# Side-chain replacements in a minibinder against a bacterial nucleotidyl transferase domain

The site considered here poses a problem of mixed chemistry. A helix presents tyrosines and aliphatic side chains next to glycines, which offer only backbone, while the adjoining loops and charged residues bring polar groups that are costly to bury without a partner. The target is a bacterial polymerase nucleotidyl transferase domain-containing protein, possibly represented by a single domain, and the binder is a helical minibinder of 90 residues.

Target sequence: MKYIPIITKILKDYGVKEAAVFGSVARGEAKVGSDLDLLVTIPVGMGYLQYGGMKIELEEKLGVKVDLTEKNHIKPLLRSYIMQDLVHLSL

Starting binder sequence: SNRMARAGLAAIAEHFLDFIEDEKLYEKLAEAFKEARKTVKAKTNEELLKLAAKVLKPIIEDEELDELKEEKKDHPHADQIDEIIKLVQQ

Predicted structure:
């Protein structure tokens, strides 16, 4: 997965300590232009403006839409789906 | 940039909308946030939270806000969600 070094650098710069890729990219089923689904643990004290900035920087550097999901607030119906195929990032 | 503020407001919208079960309320609130995102300007997080409160205030009732506060109490953005709710309810 060629995106990992870029994702890792940006997340580190924003202070994210734990993250994983899930969804079609993690399963190797992504097409050109597929969304990137990230499960992240949001750092204590990150504001919504900074959170938005992180998402935009990821999207600009990767050229795809990025969906961020907070690890400790996964909707119960989606938890099994998300947890099946995690590709953990080395942060 | 204005793109950061739009993305931040979208995240706020997601966090308020994700437990709304009433279809008409959901649609009205989602549309209000969508319209607000077109023109949002915020240089600080405080400005963004005030704008989110302006979007919510004419649409959402205190009961829904009180339920959201409890549902999101352990959220990493809980303090900011609380601040938005306080701004709506003042």
């Amino acid at each position: 997965m060629k995106y990992i070094p870029i994702i890792t650098k940006i997340l580190k710069d924003y202070g994210v300590k734990e993250a994983a890729v899930f969804g079609s990219v993690a399963r190797g089923e992504a097409k050109v232009g597929s969304d990137l689904d990230l499960l992240v643990t949001i750092p204590v004290g990150m504001g919504y403006l900074q959170y938005g900035g992180m998402k935009i920087e990821l999207e600009e550097k990767l050229g795809v839409k990025v969906d961020l999901t907070e690890k400790n607030h996964i909707k119960p119906l989606l938890r099994s789906y998300i947890m099946q195929d995690l590709v953990h990032l080395s942060l | 940039s204005n793109r950061m503020a739009r993305a931040g407001l979208a995240a706020i919208a997601e966090h308020f909308l994700d437990f709304i079960e009433d279809e008409k309320l959901y649609e009205k609130l989602a549309e209000a946030f969508k319209e607000a995102r077109k023109t949002v300007k915020a240089k600080t997080n405080e400005e963004l939270l005030k704008l989110a409160a302006k979007v919510l205030k004419p649409i959402i009732e205190d009961e829904e806000l009180d339920e959201l506060k409890e549902e999101k109490k352990d959220h990493p953005h809980a303090d900011q969600i609380d601040e938005i709710i306080k701004l709506v309810q003042q």

All structures and effects on binding are computed estimates, presumably reasonable but not measured.

At the start, binder helix 1 lies along the target helix running from Y48 to E60. Binder N45 and L48, on helix 3, meet target G47 to L49, while a binder loop (H75 to H77) and Q80, on helix 5, reach toward target I42, M46 and Y48. Each design is made from, and compared with, the baseline, meaning the best design so far. Replacements always refer to binder residues.

## Helix 1 and the loop before helix 5

M4R+I12A is predicted to impair binding severely. In the starting design, binder M4 rests on target L49 and G53, and binder I12 lies against target Y48. The new design has no reliable bound structure, so its contacts cannot be read. Placing a charge on a nonpolar patch and shortening the side chain beside the tyrosine could both be harmful, and this pair does not separate them.

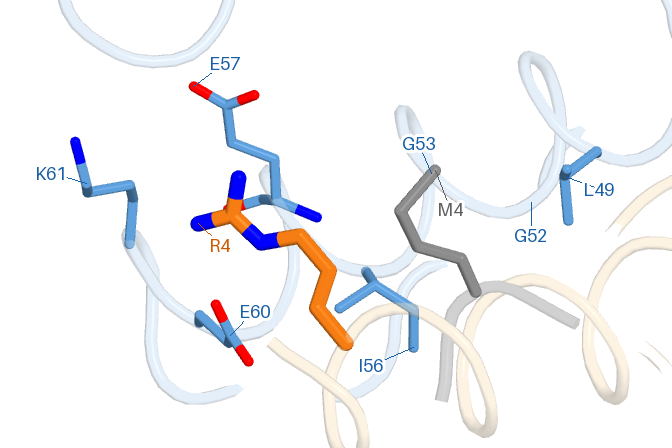
M4R laid onto the earlier design's pose near target L49, G53 and I56, with the old side chain gray, the new one orange and target residues blue. Throughout, dashed lines are the polar contacts of just the one model drawn; a bond that most other predictions lack is treated as absent in the text.

With M4T+H77F, predicted binding is improved. Threonine keeps the contacts of methionine with target L49 and G53. In the binder loop, phenylalanine gives up the histidine's hydrogen bond to the backbone of target M46, but packs against I42 and M46 as well as Y48 and Y51. A nonpolar ring plausibly suits this hydrophobic cluster, although neither replacement can be credited alone. This design becomes the baseline.

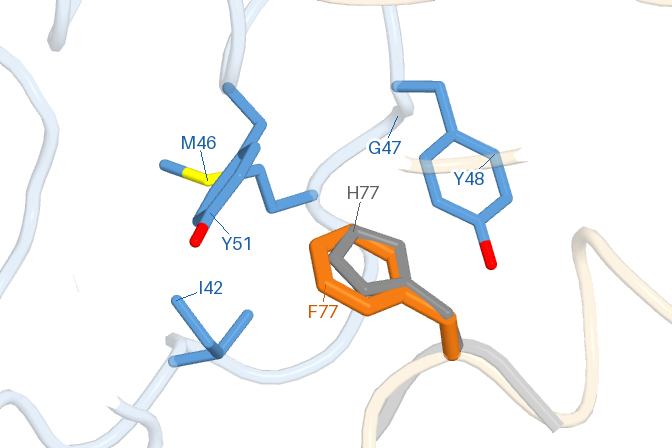
H77F with target I42, M46, G47, Y48 and Y51.

## Around target G47, Y48 and L49

Predicted affinity decreases with N45R. Binder N45, at helix 3, packs against target G47 and L49 and hydrogen-bonds to the backbone of Y48 and L49. Arginine merely grazes L49. A short amide can satisfy exposed backbone at the start of a helix, and a long cationic chain appears unable to take its place. New contacts from binder F77 to target G47 and from Q80 to the M46 backbone do not compensate.

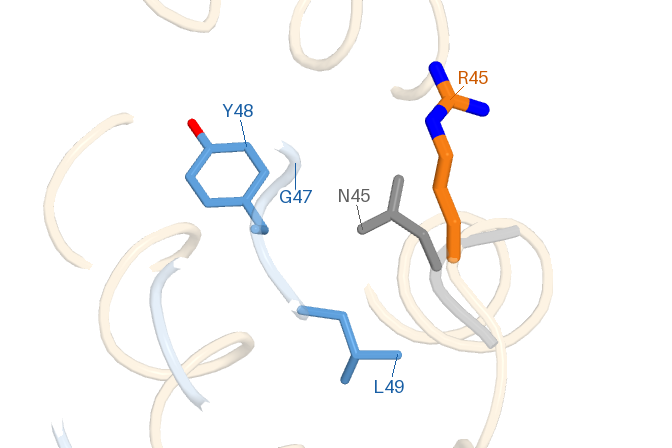
N45R with target G47, Y48 and L49.

Q80D leaves predicted binding unchanged. The shorter aspartate retains both the hydrogen bond to the backbone of target Y48 and the packing against that residue. It loses contact with target G47, which binder F77 now touches. The position seems to accept a negative charge with this bond intact, but there is no advantage, and the baseline keeps Q80.

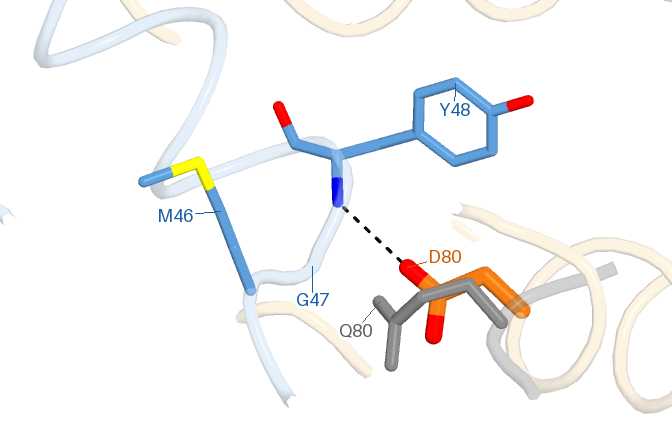
Q80D with target M46, G47 and Y48.

The I12Q design is expected to be a much weaker binder. Isoleucine gives target Y48 a branched hydrocarbon surface to rest on, whereas with glutamine no dependable complex is obtained. An amide is probably unsuitable in this nonpolar setting, whether for the interface or for the binder's own packing. The result also makes I12A a plausible contributor to the earlier loss with M4R+I12A.

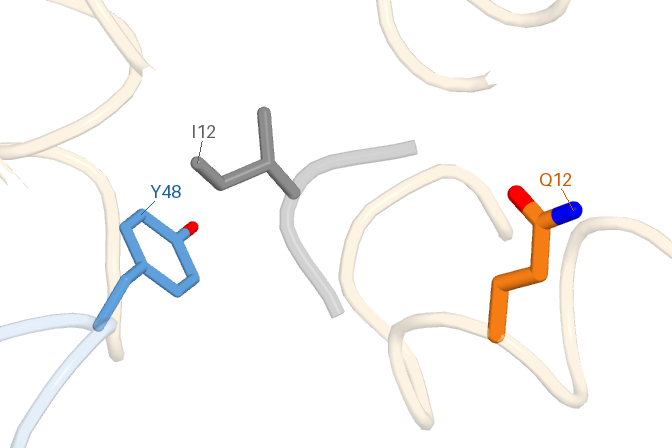
I12Q laid onto the earlier design's pose beside target Y48.

For L48H+Q80E, predicted binding is reduced. Histidine still contacts target Y48 and L49, as binder L48 does, but is more polar. Glutamate stays against target G47 and Y48 yet loses the hydrogen bond to the Y48 backbone. Binder N45 also stops packing on target G47 and L49, while F77 picks up G47. Either replacement, or both, may be responsible.

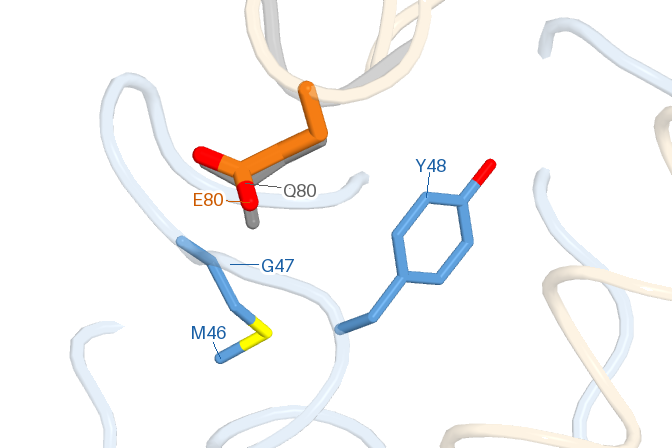
Q80E with target M46, G47 and Y48.

L48A is predicted to impair binding. Alanine makes no persistent contact with the target, whereas leucine spans target Y48 and L49. Binder N45 again loses its packing on L49, and an added hydrogen bond from binder Q80 to the target M46 backbone does not make up the difference. This single replacement suggests that leucine's nonpolar bulk is needed here.

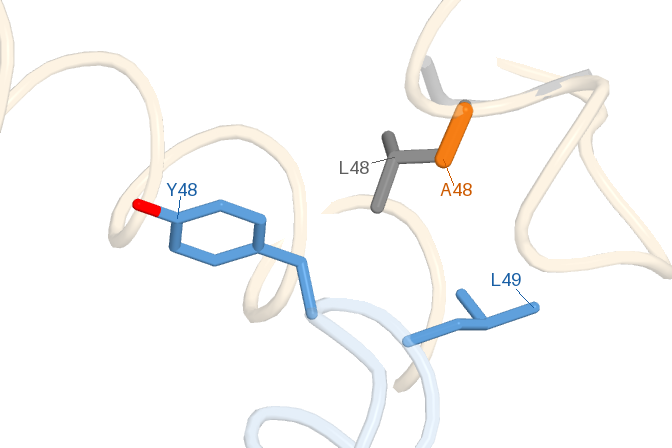
L48A with target Y48 and L49.

## Along the target helix and its neighboring cluster

With A5F, predicted affinity decreases. Binder A5, in helix 1, only brushes target L49, and phenylalanine packs against it properly. The contacts therefore do not explain the loss, and they show that added hydrophobic contact is not necessarily a gain.

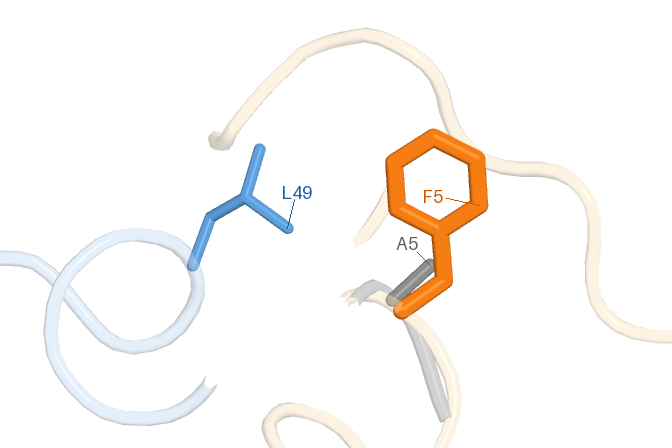
A5F with target L49.

Predicted binding is unchanged by T4I+H75K. Isoleucine keeps the contacts with target L49 and G53 and extends to I56. In the binder loop, lysine trades the histidine's packing on target H73 for glancing contact with N72 and H73, while binder P76 gains contact with N72. Both positions may be tolerant, or a gain and a loss may cancel. Neither replacement is carried forward.

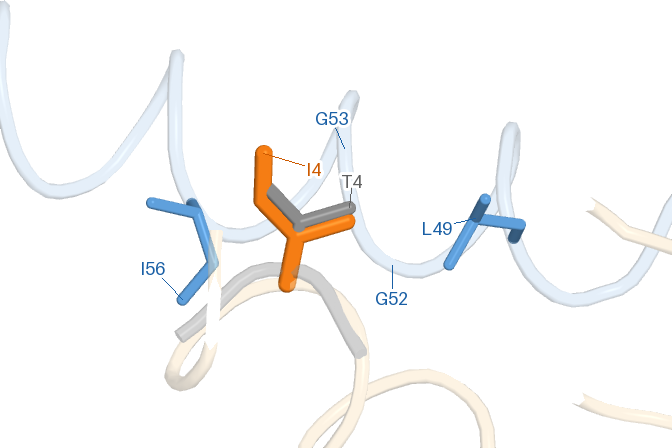
T4I with target L49, G52, G53 and I56.

The A11F design is expected to be a stronger binder. Alanine, in helix 1, touches only target Y48 and Y51. Phenylalanine keeps those contacts and reaches G52, K55 and the strand residue L68. The ring probably fills space left open beside the glycine, where tyrosine, leucine and the aliphatic stem of lysine provide nonpolar walls. Binder D18 also gains a hydrogen bond to target H73, and binder P76 packs on N72. A11F joins M4T+H77F in the baseline.

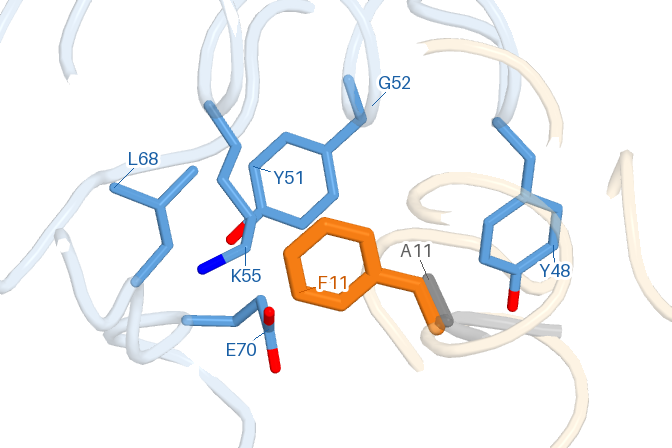
A11F with target Y48, Y51, G52, K55, L68 and E70.

F77V reduces predicted affinity. Valine retains contact with target Y48 but falls short of I42, M46 and Y51. The surroundings adjust: binder P76 leaves target N72 and H73 for V44, binder H75 bonds to target E70, binder A7 meets target K55, and binder D18 loses its bond to H73. Since valine is also nonpolar, the size and flat shape of the ring appear to matter at this position.

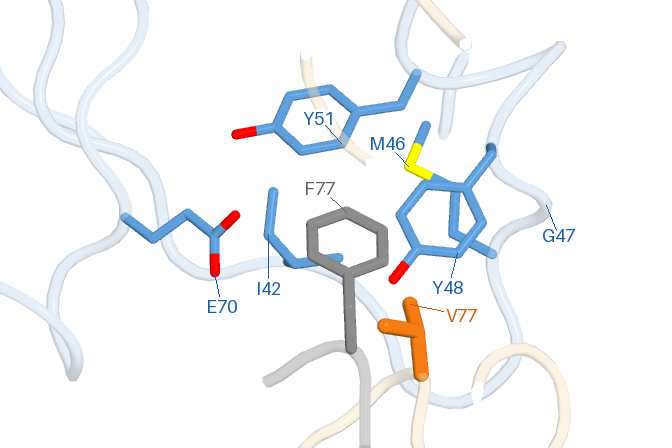
F77V with target I42, M46, G47, Y48, Y51 and E70.

T4F has no appreciable effect on predicted binding. The ring stays on target G53 but exchanges L49 for I56 and E57, farther along the helix. Binder R3 loses its salt bridge to target E59, and binder D18 and H75 lose their hydrogen bonds to target H73. Position 4 seems to accommodate uncharged side chains of quite different sizes without a net reward for bulk, and threonine stays in the baseline.

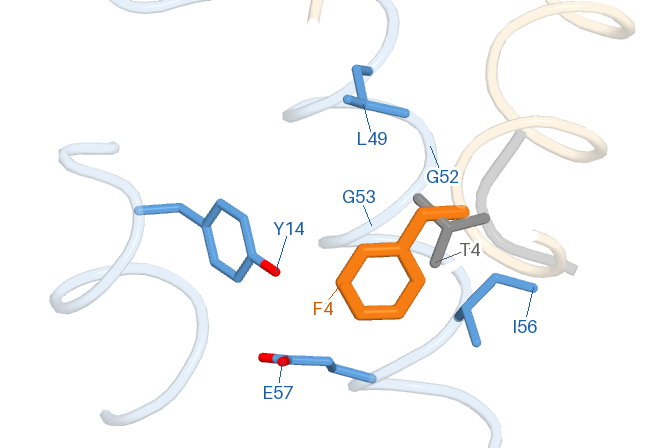
T4F with target L49, G52, G53, I56 and E57.

## Polar edges and the nonpolar center

With Q80N, predicted binding is unchanged. Like aspartate, asparagine preserves the packing on target Y48 and the hydrogen bond to its backbone, while contact with target G47 passes to binder F77. Binder H75 loses its bond to target H73. Glutamine, aspartate and asparagine all make the Y48 backbone bond and fare alike, so this bond may matter more than length or charge. Q80 is retained.

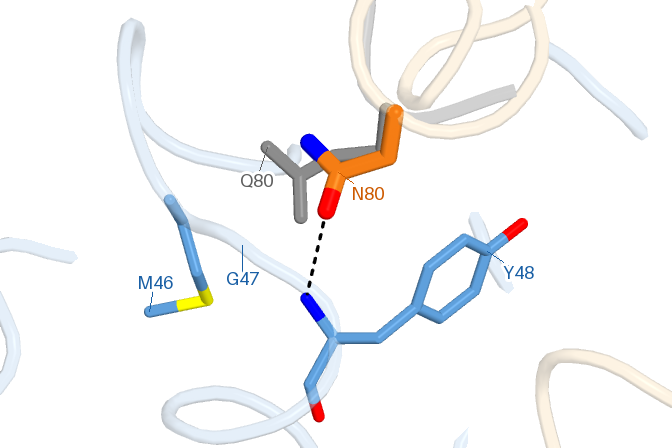
Q80N with target M46, G47 and Y48.

R3G is predicted neither to improve nor to impair binding. Binder R3, at the start of helix 1, lies on target I56 and forms salt bridges with E59 and E60. Glycine loses the bridges and makes only marginal contact with I56, and binder K72 loses a hydrogen bond to target H73. Ion pairs at the edge of an interface compete with water, which may explain their small net contribution. The baseline is kept.

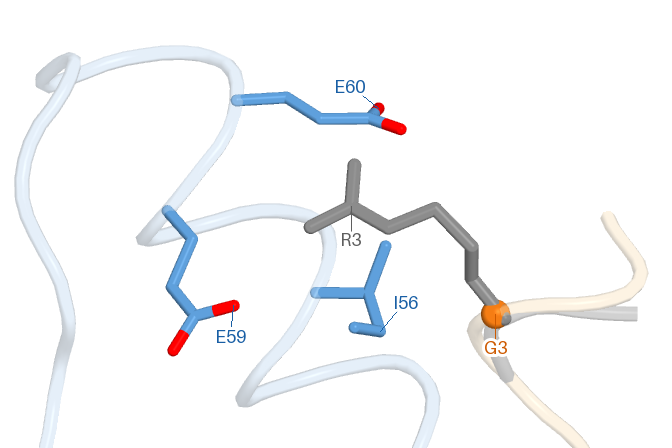
R3G with target I56, E59 and E60.

Predicted affinity decreases sharply with G8L+L48D. In the baseline, binder G8 sits close to target Y48 and G52 with little direct contact, and binder L48 covers target Y48 and L49. No credible bound arrangement emerges for the new design. Leucine may crowd the close approach of the helices, and aspartate would put a charge against nonpolar surface. The latter fits the L48A result, but the two effects cannot be separated.

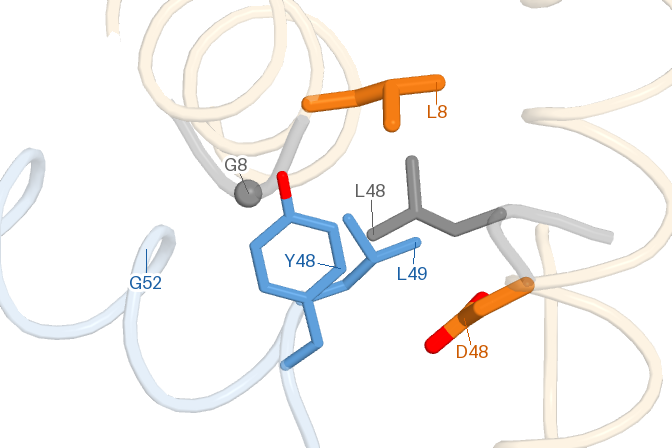
G8L+L48D with target Y48, L49 and G52.

R3I leaves predicted affinity where it is. Isoleucine keeps the packing against target I56 but cannot form salt bridges with E59 and E60. Together with R3G, this suggests that neither the charge nor the bulk of binder position 3 is essential. The baseline retains arginine.

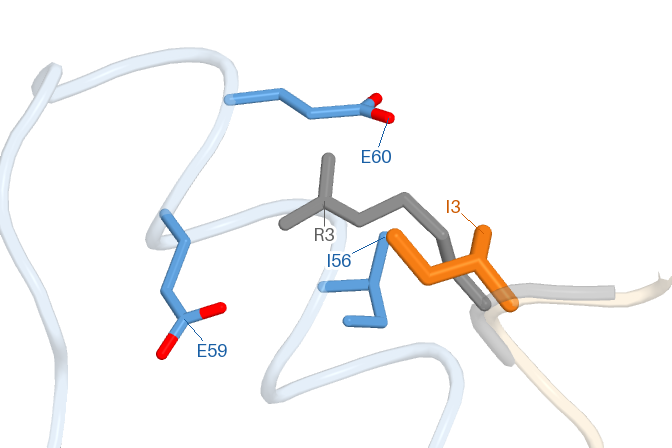
R3I with target I56, E59 and E60.

F11E is expected to give a weaker binder. Glutamate contacts target Y48 and Y51 but loses G52, K55 and L68, and it forms no salt bridge with the nearby lysine. The hydrogen bonds from binder H15 to target E70 and from binder D18 to target H73 also disappear, as does the packing of binder P76 on N72. As with alanine, the space occupied by the ring appears underfilled, now with a charge beside the tyrosines.

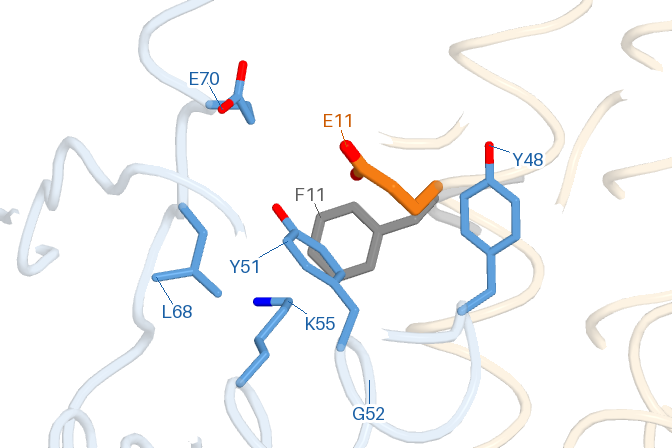
F11E with target Y48, Y51, G52, K55, L68 and E70.

For D18E, predicted binding is unchanged. The longer carboxylate side chain, in helix 1, keeps the hydrogen bond to target H73 and adds packing against it, while binder K72 loses its own bond to that histidine. Either acid seems adequate at this edge, and the replacement is not adopted.

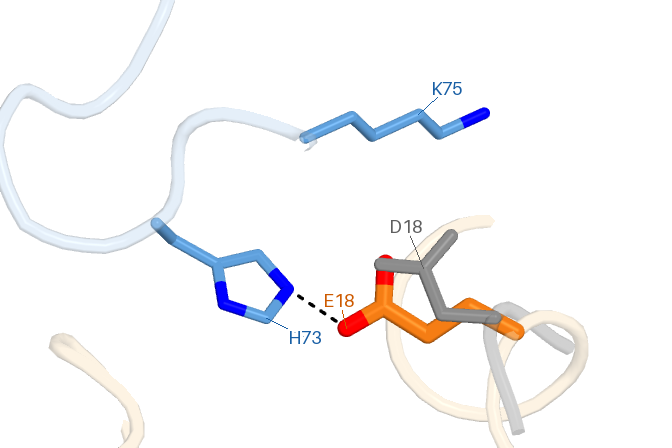
D18E with target H73 and K75.

## The interface as a whole

The best design carries M4T+A11F+H77F. It is expected to be a much stronger binder than the starting design, and its interface is modelled with confidence.

Final binder sequence: SNRTARAGLAFIAEHFLDFIEDEKLYEKLAEAFKEARKTVKAKTNEELLKLAAKVLKPIIEDEELDELKEEKKDHPFADQIDEIIKLVQQ

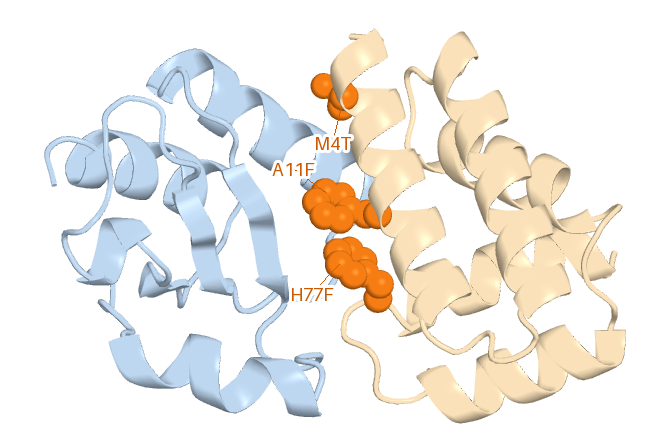
The whole final complex, with the target pale blue, the binder pale orange and the side chains that differ from the start as orange spheres.

The predictions favor a binder that surrounds target Y48 with well-fitted nonpolar side chains. Phenylalanine suits binder position 11, where it reaches target Y51, G52, K55 and L68, and position 77, where it joins target I42, M46 and Y51. Isoleucine at binder position 12 and leucine at 48 complete the enclosure. The favored polar contacts are to the target backbone: asparagine at binder position 45 bonds to Y48 and L49, and glutamine, asparagine or aspartate at 80 bonds to Y48. Binder H15 also bonds to target Y48 and E70, but its contribution is untested.

The edges are more permissive in these predictions. Binder position 3 does not need its salt bridges, position 4 accepts threonine or phenylalanine, and position 18 takes either acid. The changes to avoid are smaller or polar side chains in the nonpolar group at binder positions 11, 12, 48 and 77, arginine at 45, and phenylalanine at 5. Arginine at 4 and leucine at 8 also warrant caution, although each appears only alongside another suspect replacement.